Scientist: How does a small helical binder grip a surface where greasy methionines, leucines and prolines lie among acidic side chains and exposed loop backbone? That is the problem posed by this site on the ribosome maturation factor RimM, from an unclassified Ignavibacteriota bacterium.

The target sequence is: MSEYILVGVIVKTKGYKGEMIVIDIPKAIESVSSDIDVKIGYSEQFARKFRLTQFKRYQKNGNLKLKEIDSDADANALREHGLFVLKTDVNRRKNTYIDHELAGCKVYNIQNNELLGEIVDIMELPANDVWVMRTETAEIPLPVIDDVIKSVDIEKKEIRIELMDGLMDLEM

The starting minibinder is: QSRFERLFERFRRFFLRFLRFFFRVSAALRFSNNDDDDKDAELLIKWYAFYQKDYLLLEEEVEREEERR

Folding the sequences together gives this model.
């Protein structure tokens, strides 16, 4: 059984050759496989099938091109429709979670299993978001990369990170 | 003061403190021949690279805002 994910909403055309702009792309979606079948419509159930030939993301927005949609008139007919992509054709970004899933997670040092603190905020910065960990002495903006964030268990509210001595003394 | 300006001030202050830590610890690690210190140096560089990307873009945004005023 195939499961589709809503990747975004088509809002306008770009140029005159059928390119379109999609918005509201979840941060959890890193990329979409190239040259795939997709569905476009107001709901997955009533959506029409198309062939996605190009998809390029720019933060929360993206450009897309569909096979046989080659004019702005053809593209304009798809405005205000959702883009649905098979779960297996979506590459999810590691260490991407929604804010309420992360708030309150306890953070442990993976090297010695020591409790370091608790996630209290997510800062949306222009290049990368950071997860703010509150310790007994400071608030530390954690880099959200695989070398630092080693595991996340949302059900147990536990995060394990790799840390270097001295960083716990930095303050925001 | 806008939300953007407050966010920038918080992160800028942190990054400047991190830079002092970074340079002090980097100097100490260069004179070490310990494998654990090599891992620490690699991790420290990755933290620096990660923060630097945000810092540079925040500085760029402040310059654009000042030009508009």

Colleague: Two binder helices meet the site, the first running from target Met123 toward Leu170, the second from Met164 across Pro143 to Pro126. All structures and binding outcomes here come from a prediction model rather than from measurement. Each mutant is compared with the parent sequence, the best design up to that point.

Scientist: What does R17E+D54M+L57R do?

Colleague: It is predicted to weaken binding greatly. In the parent, binder Arg17 hydrogen-bonds to the target backbone at Glu171, Asp54 does so at Ala127 and Asn128, and Leu57 rests on Pro126 and Ala127. The mutant has no reliable placement, so the blame cannot be divided.

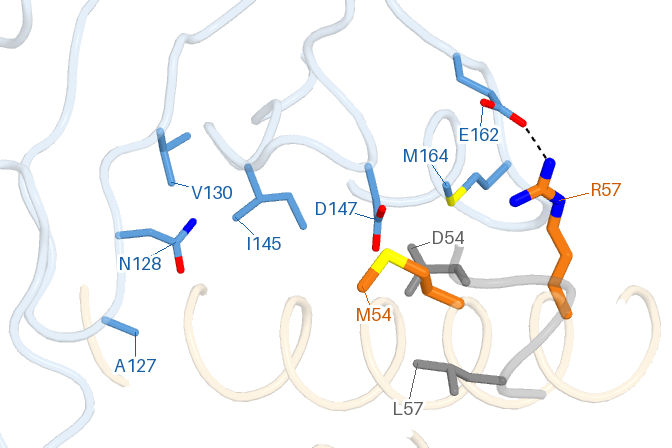
D54M and L57R with target Ala127 and Asn128, showing old side chains in gray, new ones in orange and target residues in blue. In every panel, a dashed line is a polar contact in that particular model; the text follows the consensus of the predictions, so the two can differ.

Scientist: And R10G+F14Q, on the first helix?

Colleague: The predicted effect is negative. Binder Arg10 forms a salt bridge with target Glu139, while Phe14 covers Pro141, Leu170 and Met172. The mutant's position is uncertain, but removing a charge partner and a nonpolar ring could both cost something.

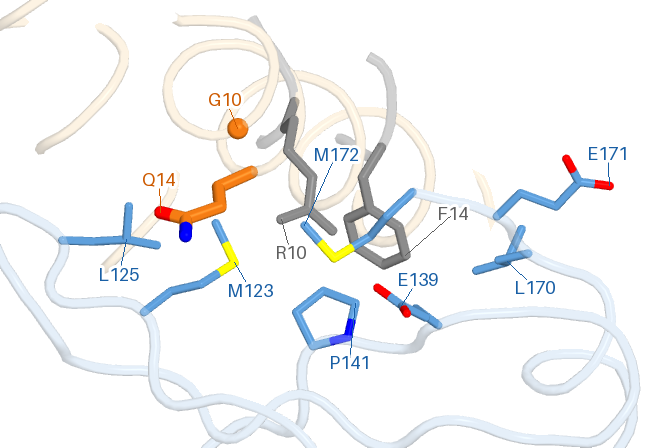
R10G and F14Q overlaid on the parent pose, with target Glu139, Pro141, Leu170 and Met172.

Scientist: What about F50S, on the second helix?

Colleague: It is predicted to bind more tightly, and becomes the parent sequence. Binder Phe50 lay against target Asn128, Val130 and Pro143 through Ile145. Serine keeps Ile145 and hydrogen-bonds to Asn128, while binder Arg10 gains a salt bridge with target Asp121. Perhaps the ring crowded this partly polar spot.

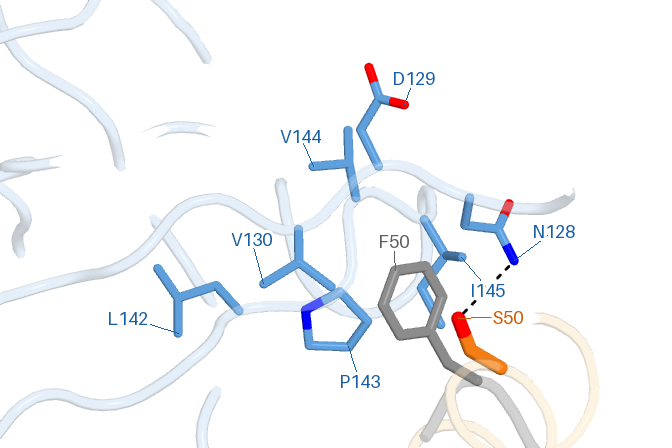
F50S with target Asn128, Val130, Pro143 and Ile145.

Scientist: How does W47Y fare?

Colleague: It is predicted to be tolerated, without a gain, so the parent stays. Like the tryptophan, binder Tyr47 sits against target Pro143, Val148, Met164 and Leu167. It gives up Leu142 and adds a hydrogen bond to the Glu162 backbone, apparently an even trade.

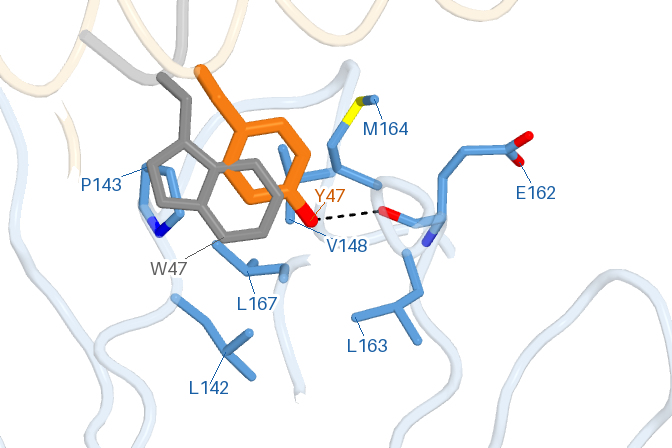
W47Y with target Leu142, Pro143, Val148 and Glu162.

Scientist: And R17A+W47Y+D54N?

Colleague: This is predicted to strengthen binding, and all three mutations carry forward. Binder Tyr47 again bonds to target Glu162. Ala17 touches Met172 where arginine touched Glu171, whose backbone now bonds to binder Arg20. Asn54 keeps the aspartate's backbone bonds to target Ala127 and Asn128 without its charge, which may suit an acidic surface. No single mutation can take the credit.

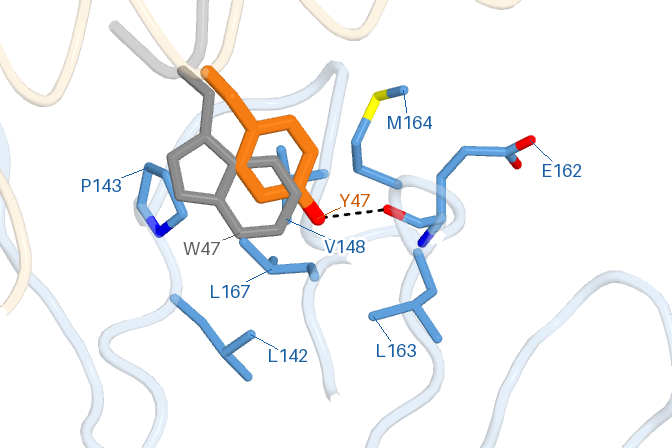
W47Y with target Pro143, Glu162, Met164 and Leu167.

Scientist: What happens with F11M?

Colleague: Predicted binding is essentially unchanged, and the mutation is not kept. Binder Phe11 lies on target Met123 and Leu125, whereas methionine only grazes Leu125. The ring's full coverage seems dispensable here.

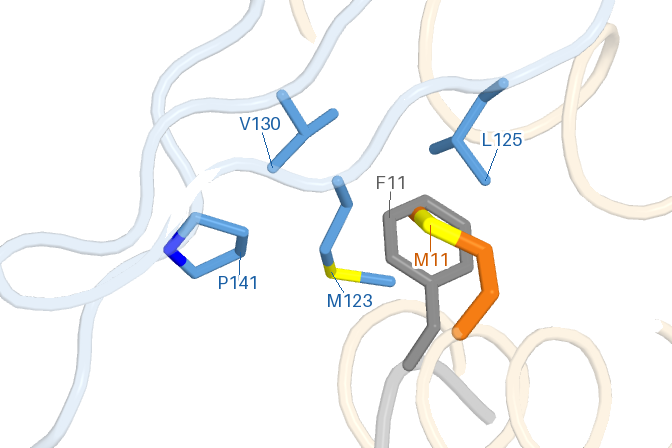
F11M with target Met123 and Leu125.

Scientist: What about K46I+Y51H?

Colleague: The pair is predicted to be very damaging. Binder Lys46 makes a salt bridge with target Asp147, and Tyr51 covers Pro141 and Pro143 while bonding to the Pro141 backbone. Isoleucine cannot pair with an acid, and histidine is smaller and more polar than tyrosine. With no dependable pose, either explanation remains possible.

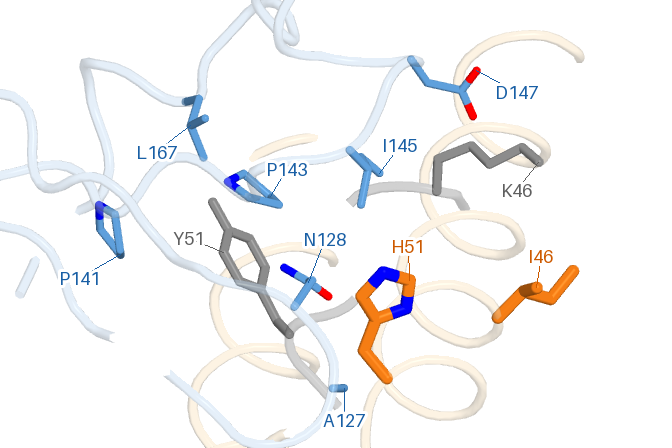
K46I and Y51H overlaid on the parent pose, with target Pro141, Pro143 and Asp147.

Scientist: And A49D+E61K?

Colleague: The predicted effect is neutral, so the parent stands. Binder position 49 has no lasting target contact either way, and lysine at 61 loses only a glancing touch on target Pro126. The salt bridge from binder Lys46 to target Asp147 also disappears, suggesting it is not essential.

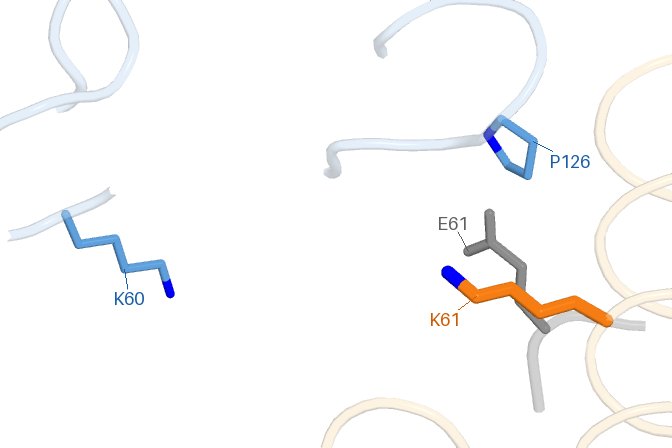
E61K with target Lys60 and Pro126.

Scientist: What does the reversal Y47W do?

Colleague: It is predicted to bind more weakly. Binder Trp47 keeps target Pro143, Val148 and Leu167, but swaps Met164 for Leu163 and loses the Glu162 backbone bond. The two rings were comparable earlier, so tyrosine's advantage seems to depend on the accompanying mutations at binder positions 17 and 54.

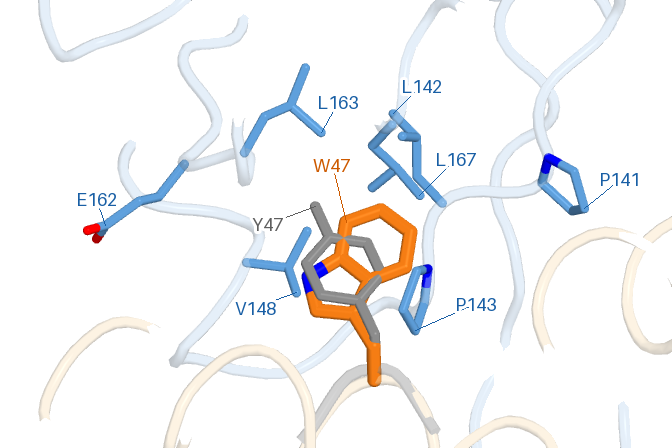
Y47W with target Pro143, Glu162, Leu163 and Leu167.

Scientist: How about A17D+L44D+E61I?

Colleague: The predicted effect is strongly negative. Binder Ala17 touches target Met172 and Leu44 touches Met164, while Glu61 is peripheral. No convincing complex emerges, plausibly because two carboxylates now face methionines on an already acidic surface.

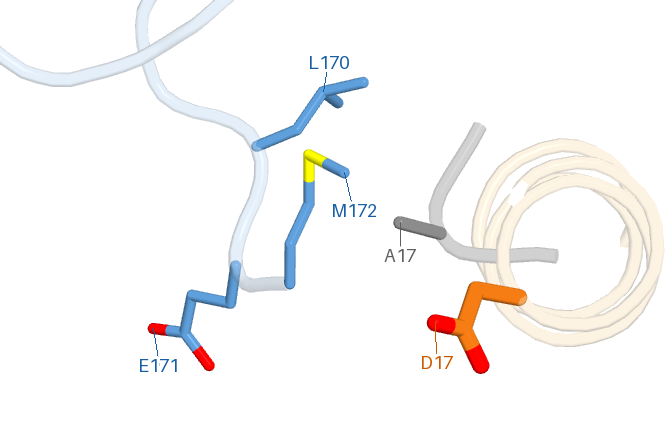
A17D overlaid on the parent pose, with target Leu170, Glu171 and Met172.

Scientist: And F14I+K46I+Y51A?

Colleague: This mutant is predicted to bind far more weakly. Binder Ile14 reaches target Met123 but loses the phenylalanine's contacts with Leu167 and Leu170. Ile46 touches Asp147 without a salt bridge, and Ala51 leaves both Pro141 and Pro143. Lost nonpolar coverage is a likely cause, though the three effects are entangled.

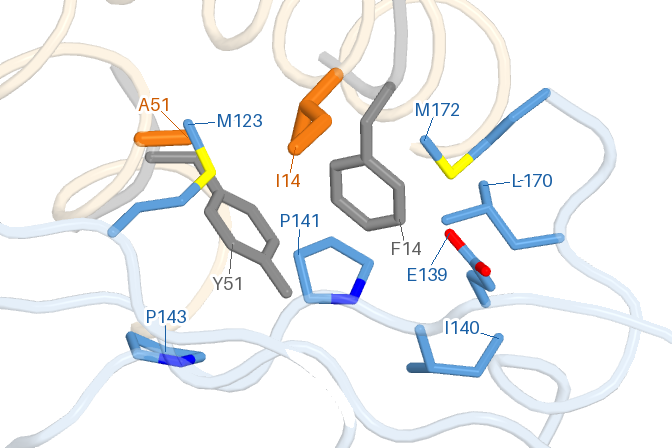
F14I and Y51A with target Met123, Pro141, Pro143 and Leu170.

Scientist: What about R3Y+F21Y?

Colleague: It is predicted to be tolerated but no better, and is set aside. Binder position 3 only brushes the target with either residue. Tyr21 keeps the ring's contacts with target Met164, Gly166 and Leu170 and adds a bond to the Asp165 backbone, with no evident return.

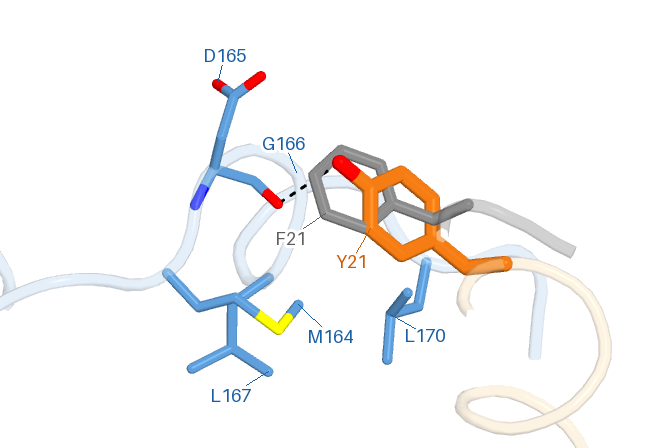
F21Y with target Met164, Asp165, Gly166 and Leu170.

Scientist: And F11M+L58R?

Colleague: Together they are predicted to weaken binding sharply. Binder Phe11 and Leu58 both rest on target Leu125 in the parent, and the mutant cannot be placed with confidence. Since F11M alone was tolerated, I suspect the charged Arg58, or the loss of both partners of Leu125 at once.

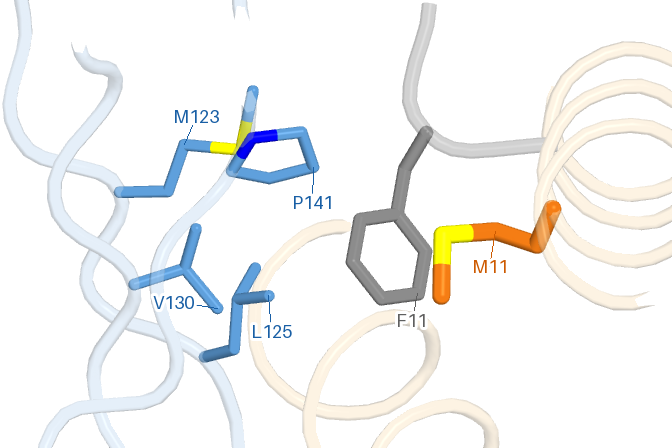
F11M overlaid on the parent pose, with target Met123 and Leu125.

Scientist: What does F21D do?

Colleague: It is predicted to be severely damaging. Binder Phe21 covers target Met164, Gly166 and Leu170, and with aspartate the model finds no trustworthy arrangement. Tyrosine was acceptable, so this patch probably needs a broad nonpolar face and resists a short acid near target Asp165.

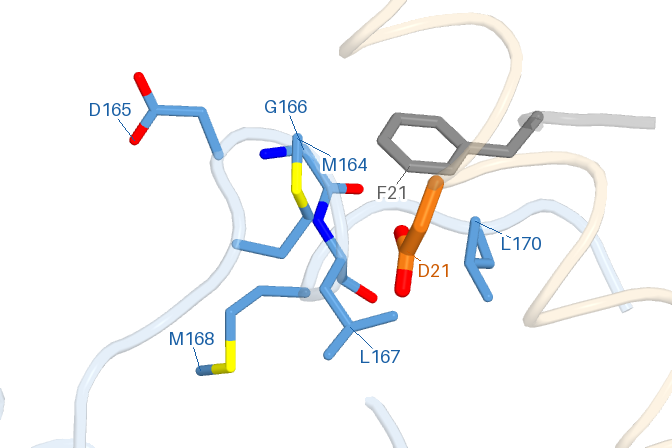
F21D overlaid on the parent pose, with target Met164, Asp165, Gly166 and Leu170.

Scientist: How does L43R fare?

Colleague: It is predicted to bind much more weakly. Binder Leu43 lies against target Glu162 and Met164. Arginine keeps Met164 and forms a salt bridge with Glu162, while binder Ser50 loses target Pro143. These contacts do not explain so large a drop, but evidently a new salt bridge guarantees nothing.

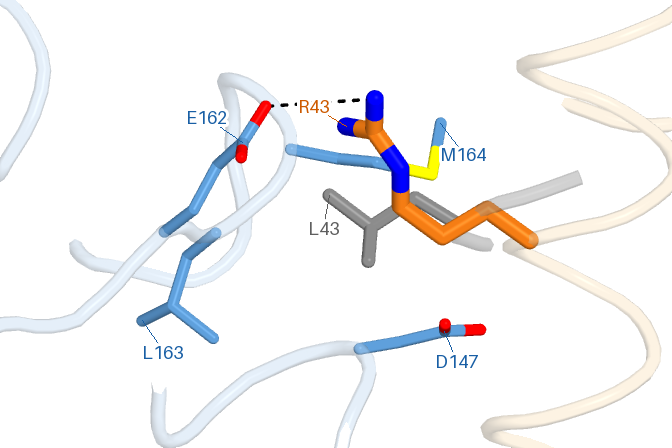
L43R with target Asp147, Glu162 and Met164.

Scientist: And Y51M+Q52T?

Colleague: The pair is predicted to be advantageous and becomes the parent sequence. Binder Met51 still covers target Pro141 and Pro143. The old tyrosine's bond to the Pro141 backbone passes to binder Tyr47, which releases target Glu162, and binder Arg10 loses its bridge to target Glu139. Flexible methionine may let the helix settle better. Position 52 makes no persistent target contact before or after, but its contribution cannot be excluded.

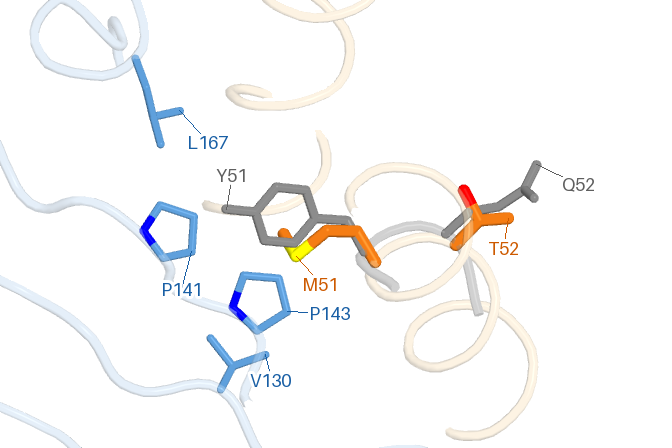
Y51M and Q52T with target Val130, Pro141, Pro143 and Leu167.

Scientist: What does F21Y do in this parent?

Colleague: Predicted binding stays about level, so phenylalanine remains. Binder Tyr21 preserves contacts with target Met164, Gly166, Leu167 and Leu170 and again bonds to the Asp165 backbone. That bond may merely replace one with water.

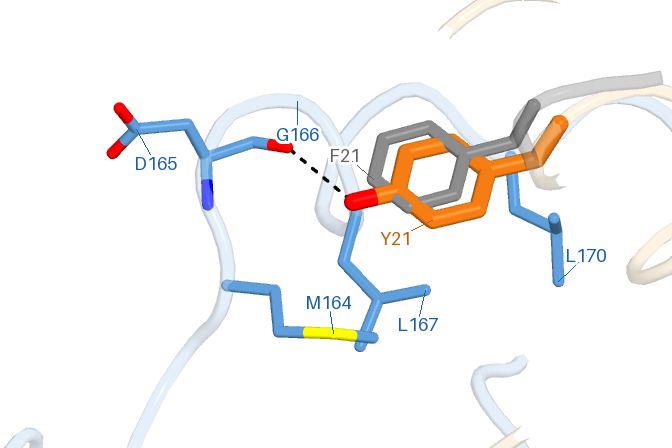
F21Y with target Met164, Asp165, Leu167 and Leu170.

Scientist: Which design comes out best overall?

Colleague: The one carrying R17A+W47Y+F50S+Y51M+Q52T+D54N. It is predicted to bind far more tightly than the start, with a confidently modelled interface.

Its sequence is: QSRFERLFERFRRFFLAFLRFFFRVSAALRFSNNDDDDKDAELLIKYYASMTKNYLLLEEEVEREEERR

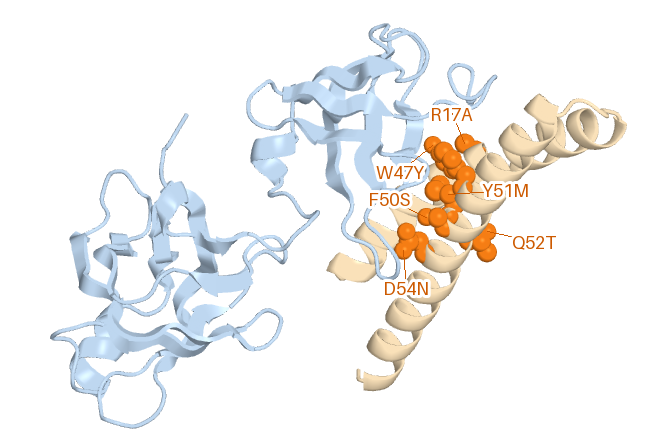
The final complex, with the target pale blue, the binder pale orange and side chains that differ from the start as orange spheres.

Scientist: So what does this target want from a binder?

Colleague: The predictions favor broad nonpolar coverage with a few well-placed hydrogen bonds. On the binder's first helix, that means an aromatic ring at 21 over target Met164 through Leu170, and probably one at 14 over Pro141 and Met172. On the second, they favor tyrosine at 47 and methionine at 51 around the target's Pro141 and Pro143, with leucine at 43 and probably at 44, 57 and 58. Facing the target's Ala127 and Asn128, they favor small polar side chains, the binder's Ser50 and Asn54.

They disfavor an acid at binder position 21, arginine at 43 and a return to phenylalanine at 50. Less certainly, since those mutations came in groups, they disfavor acids at 17 and 44, arginine at 57 or 58, and alanine or histidine at 51. An added salt bridge or hydrogen bond does not by itself promise better predicted binding.